The target is DNA topoisomerase I from Candidatus Bathyarchaeota.

Target sequence: MSEKGSKSNPSGKCEICSRESINKYCELHEKAYKIIVRKYDDWRNALGITWKEYLNEVARNPYTGSWAREVAEHLMKSEG

Starting nanobody, numbered sequentially along the chain: QVQLVESGGGLVQAGGSLRLSCAASGFTLGTYYVAWFRRAPGKEREFVAAINWILGSTFYTDSVKGRFTISRDHAKNTVSLQMNSLRPEDTAVYYCAAIDLSIDADPYKVYWGQGTRVTVSA

The two are predicted to dock like this:
Amino acid sequence: MSEKGSKSNPSGKCEICSRESINKYCELHEKAYKIIVRKYDDWRNALGITWKEYLNEVARNPYTGSWAREVAEHLMKSEG
Amino acid sequence: QVQLVESGGGLVQAGGSLRLSCAASGFTLGTYYVAWFRRAPGKEREFVAAINWILGSTFYTDSVKGRFTISRDHAKNTVSLQMNSLRPEDTAVYYCAAIDLSIDADPYKVYWGQGTRVTVSA
């Protein structure tokens, strides 16, 4: 979960919004993704919840920003 | 001034029940998780259960699943922990905590109550 630095992106498009992207995600979705991954450490340390439970909490929270919500929803679909 | 006040602790025989309450004052719980932690003699504080104040989602450590139930009451601004089928290993000081885990809280903050003692005799 820690390294998301791949520069390979055969479609040339963000997996979440289909805008053109050098990376797997466009700039705003990539920024949100990095924040989501980093913040999970806090949630695990505080509550002991799993990655899947965490993503669901992020996606359901009405105060989650749209970029972060879209990343969380995408990850839940692709990661189970 | 943020305050959490626990109540409901006491002495109970194994197999019995207790209900803990945590009253919050001085702030709106909003997007906070309200959680119970416990510290047994000679051990580190450990997570017991949590509830999201708005969403109502709940989480439990494995050893209490099916025996403990966490709930919230928006009107009273309280969170309760119903503890059934108590065992001697549940003996601990139980702490209420309010935890701001929002993405903007870095580092995240925890507000602790003073604790309430639960003793479960064999």

All structures and mutation outcomes here come from computational prediction, not from measurement.

Due to I103L, in the binder's CDR3, the predicted interaction is reinforced. The isoleucine rests against target I35, whereas the leucine lies against target K39 and V58. The two side chains are the same size, so moving the branch point away from the backbone probably gives a better fit. This design becomes the template, the best so far and the base for further mutations.

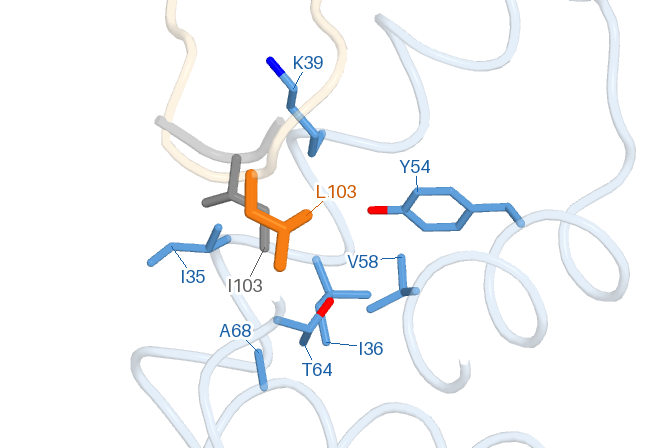
I103L beside target I35, K39 and V58, with the old side chain gray, the new one orange and target residues blue. In every panel, a dashed line is a polar contact in that particular model; the description keeps to bonds found in a majority of the models.

The modelled interaction between the target and the L101I/Y108N variant suffers greatly. In the template's CDR3, L101 nestles among target D42, W43, A46 and L47 and makes a backbone hydrogen bond to W43, while Y108 covers target D42 and A46. The variant cannot be placed reliably on the target. Both mutations may disturb this shared patch, but their effects cannot be separated, and neither is kept.

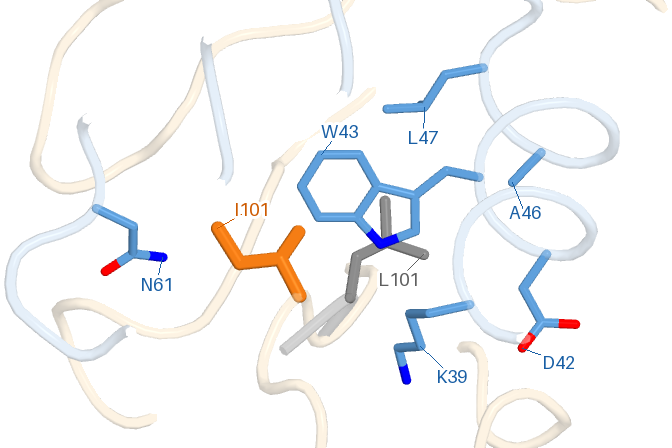
L101I with target D42, W43, A46 and L47.

Carrying T31I in CDR1, the binder is expected to attach more firmly. The threonine touches target Y63; the isoleucine instead meets target W43 and N61, and binder L29 takes up the contact with Y63. A larger, nonpolar side chain plausibly suits the tryptophan ring better. T31I joins I103L in the template.

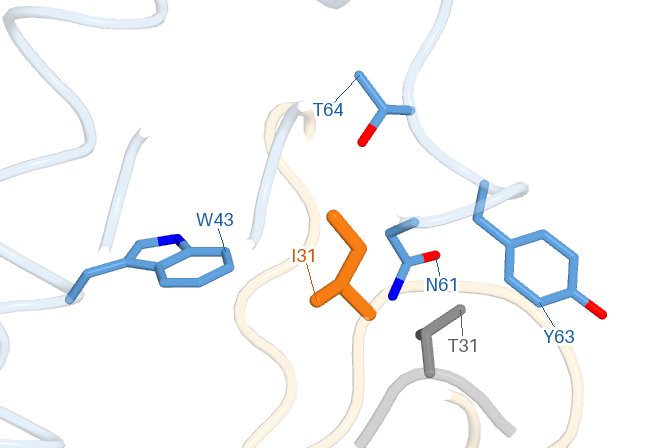
T31I with target W43, N61 and Y63.

Here G30E, in CDR1, is examined. Predicted binding is diminished by it. The glycine only grazes target Y63, while the glutamate lies against that residue and hydrogen bonds to it. However, binder L29 loses Y63, and I31 shifts onto it from target W43 and N61. The new bond seems not to repay the lost packing, and the template stands.

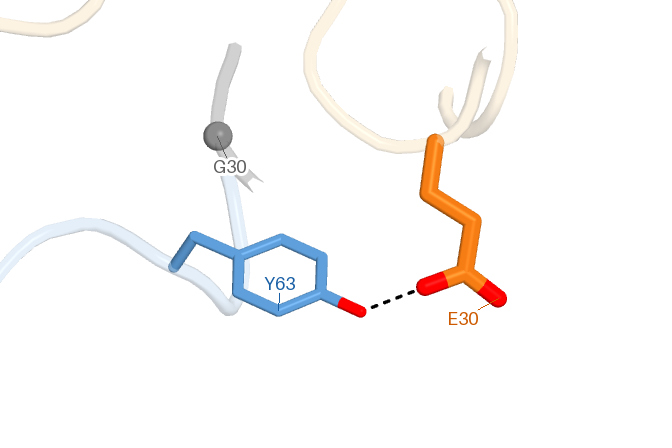
G30E near target Y63, with the old binder laid onto the new pose.

If L55I is engineered into CDR2, the target is predicted to find the binder an essentially unchanged partner. Leucine contacts target R60 and N61, and isoleucine keeps only R60. A similar hydrophobic side chain apparently serves about as well here. The template retains L55.

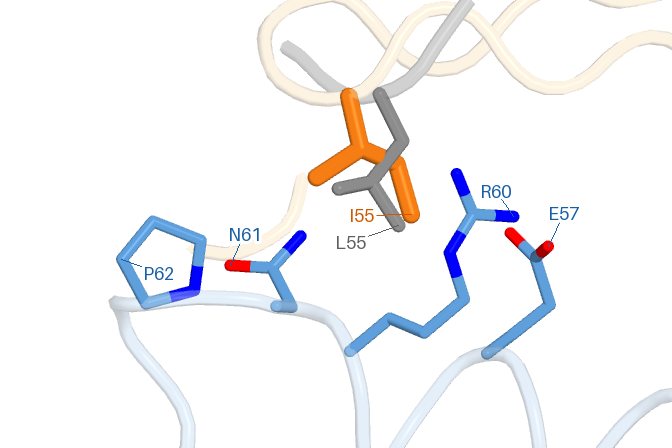
L55I with target R60 and N61.

Due to Y33N in CDR1 and L55G in CDR2, the computed interaction is severely undermined. Binder Y33 normally lies against target W43 and L47 and hydrogen bonds to target E57, while L55 covers target R60 and N61. Both mutations remove nonpolar bulk, and no dependable binding arrangement emerges. This design cannot apportion the blame, and it is discarded.

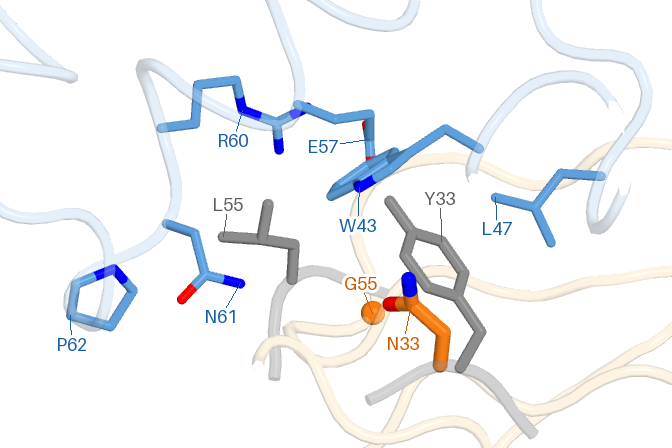
Y33N and L55G laid onto the template's pose, with target W43, L47, E57, R60 and N61.

The predicted interaction between the target and the L29S/L103I variant suffers badly. In CDR1, S29 still touches target Y63, and in CDR3, I103 keeps target K39 but trades V58 for I35. Binder N52 gains a hydrogen bond to target E57, while binder F59 loses target E53. Undoing the helpful I103L probably contributes, though neither mutation is tested alone here. Both are dropped.

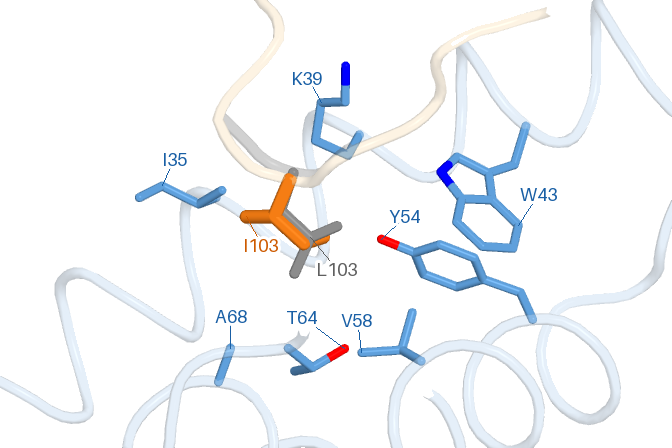
L103I with target I35, K39 and V58.

Carrying L55G alone, the binder is expected to attach far less firmly. Glycine has no side chain to lay against target R60 and N61. The change also reaches CDR1, where L29 loses target Y63 and I31 loses target W43 and N61. New contacts from binder Y33 and N52 to target E57 do not compensate. Since isoleucine is tolerated, bulk at position 55 may support both the interface and the neighboring loop. L55 stays.

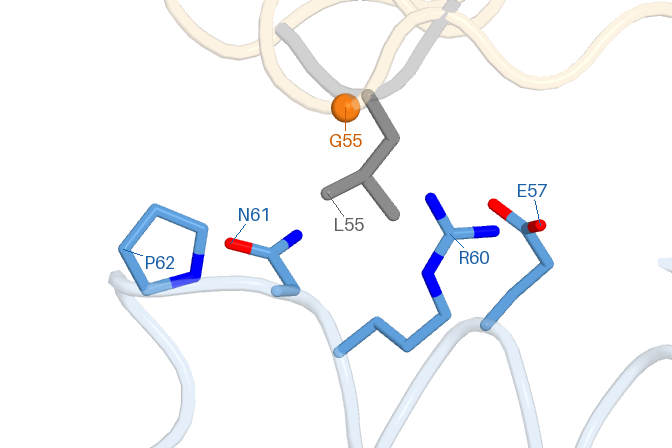
L55G with target E57, R60, N61 and P62.

Here L29Y and G30F are examined together. Modelled binding is sharply diminished by them. The original residues both reach target Y63, the glycine only just, but neither new ring holds a lasting target contact. Binder I31 also leaves target W43 and N61, although binder N52 gains a hydrogen bond to target E57. Two large aromatics may not fit this conformation of CDR1, and the pair is rejected.

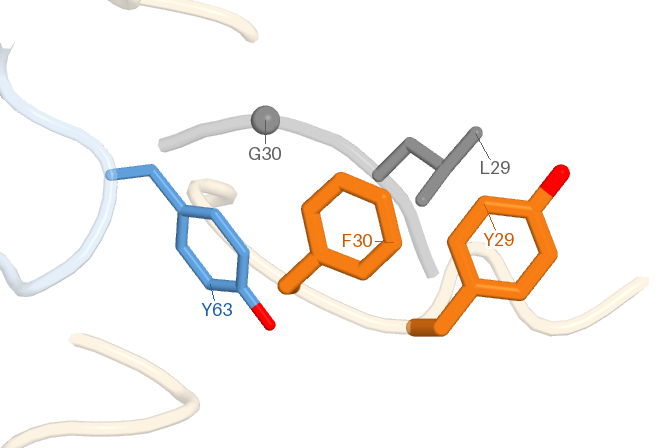
L29Y and G30F near target Y63, with the old binder laid onto the new pose.

If F59I is engineered into CDR2, the target is predicted to find the binder a much looser partner. The phenylalanine spans target I49, E53 and E57, whereas isoleucine reaches only I49. Binder L29, I31 and I54 also lose target Y63, W43 and P62, respectively, while binder L55 picks up P62. The broad ring probably helps seat both CDR1 and CDR2, and the template keeps it.

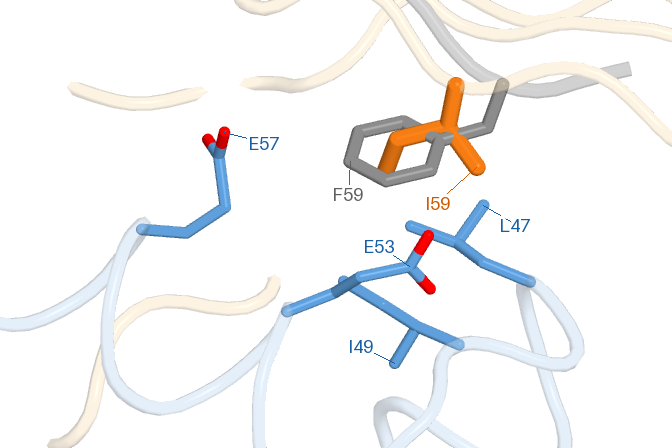
F59I with target I49, E53 and E57.

Due to Y33L, the predicted interaction is heavily undermined. Leucine is hydrophobic, but it lacks the ring that meets target W43 and L47 and the hydroxyl that can bond to target E57. The variant has no reliable placement, so which loss matters more is unclear. Y33 remains.

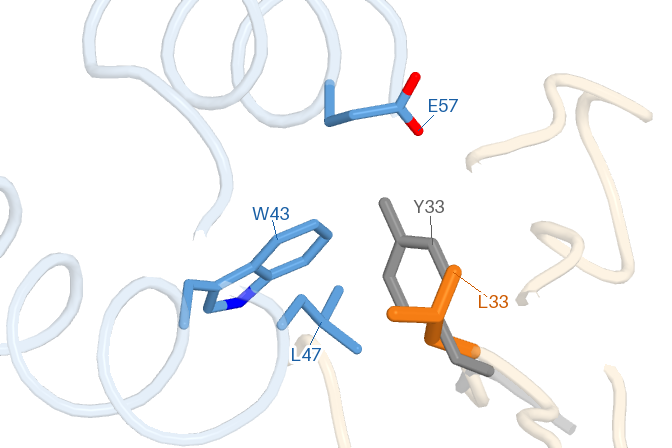
Y33L with target W43, L47 and E57.

The computed interaction between the target and the I31S variant suffers. Serine gives up target W43 and N61 for Y63, which binder L29 loses; added packing of binder Y33 against target E57 does not make up for this. Serine thus behaves like the original threonine, suggesting that small polar residues fill this site poorly. The template keeps I31.

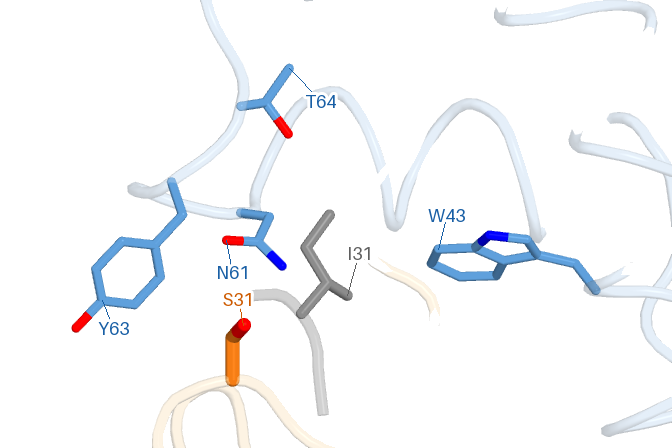
I31S with target W43, N61 and Y63.

Carrying T28I in CDR1, the binder is expected to attach less firmly. Neither residue touches the target consistently, so direct contacts do not explain the result. The adjacent L29 does lose target Y63, which hints at an effect on loop shape. T28I is set aside.

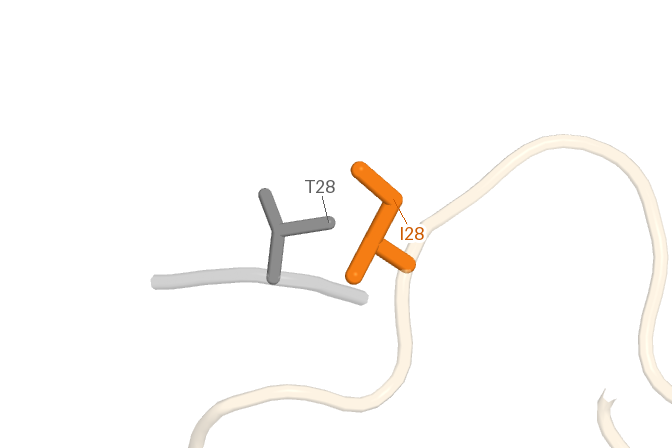
T28I, with the old binder laid onto the new pose and no target residue near enough to draw.

Here L29N in CDR1 and A105R in CDR3 are examined. Predicted binding is enhanced by them. Asparagine preserves the packing against target Y63 and adds a hydrogen bond to it. Arginine keeps alanine's backbone hydrogen bond to target K39 and shows no new contact. The extra bond is a plausible explanation, but neither mutation can be credited alone. Both enter the template.

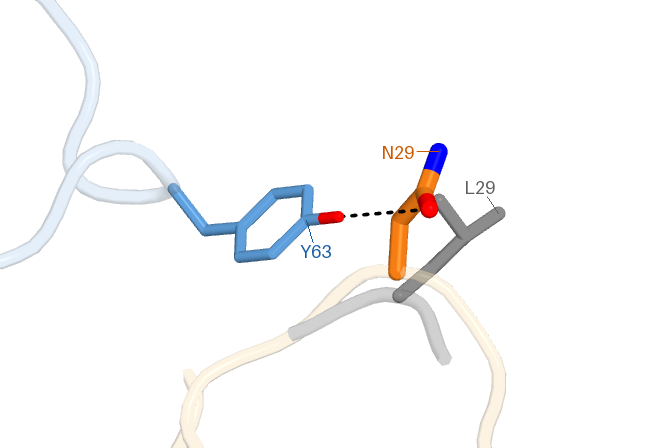
L29N with target Y63.

If D106N is engineered into CDR3, the target is expected to find the binder much the same partner. Aspartate forms a salt bridge with target R38 but sits near the like charge of target D42. Neutral asparagine hydrogen bonds to R38 instead, so the lost attraction and the relieved repulsion may roughly cancel. The template retains D106.

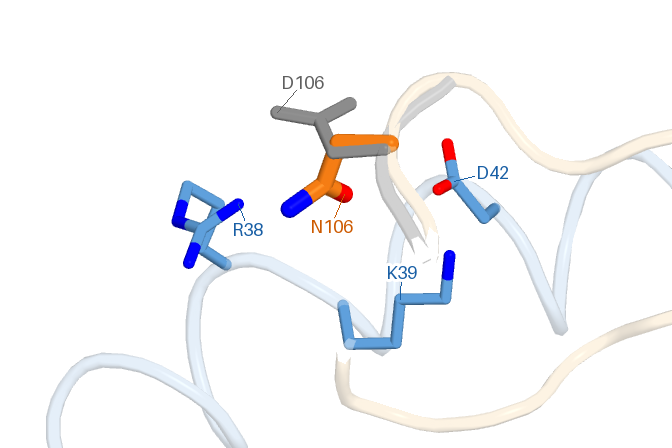
D106N with target R38, K39 and D42.

Due to G30S, the modelled interaction is undermined. Serine, like glycine, only brushes target Y63. Farther off, binder L101 loses its backbone hydrogen bond to target W43 and its contact with target A46, while binder Y33 gains a bond to W43, and Y33 and N52 add contacts with target E57. Every design that replaces G30 fares worse, so CDR1 may need glycine's backbone freedom. G30 is kept.

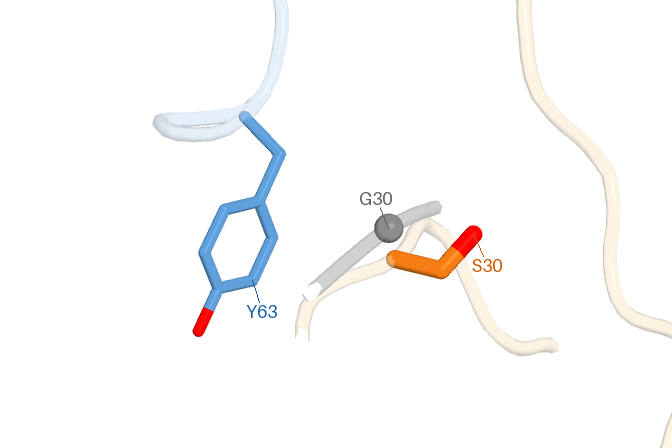
G30S with target Y63.

The best design carries L29N, T31I, I103L and A105R, and is predicted to bind far better than the starting nanobody.

Final sequence: QVQLVESGGGLVQAGGSLRLSCAASGFTNGIYYVAWFRRAPGKEREFVAAINWILGSTFYTDSVKGRFTISRDHAKNTVSLQMNSLRPEDTAVYYCAAIDLSLDRDPYKVYWGQGTRVTVSA

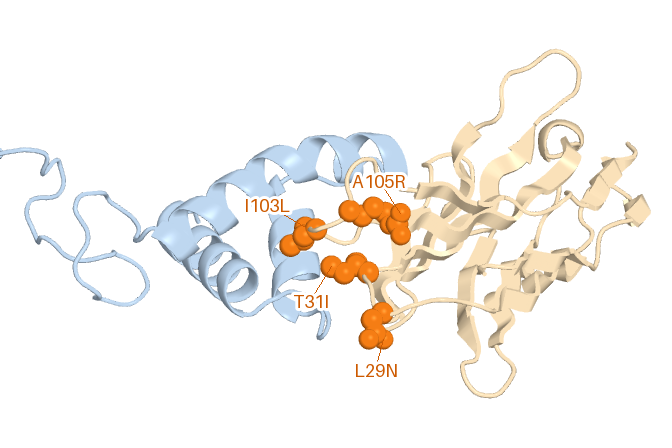
The final complex, with the target pale blue, the binder pale orange and the side chains changed by L29N, T31I, I103L and A105R as orange spheres.

The predictions favor a binder that covers the target's helical patch at W43, A46 and L47 with nonpolar and aromatic side chains, here I31, Y33, I99, L101 and Y108. Around this core they favor leucine at 103 against target K39 and V58, phenylalanine at 59 across target I49, E53 and E57, and leucine or isoleucine at 55 against target R60. Polar groups complete the interface: binder Y33 and S57 bond to target E57, N29 (favored together with R105) bonds to target Y63, and either aspartate or asparagine at 106 pairs with target R38.

They disfavor removing the rings at binder positions 33 and 59, stripping the side chain from 55, placing a small polar residue at 31, putting isoleucine at 28, or replacing G30. A new hydrogen bond appears to be worth little when the surrounding packing is lost.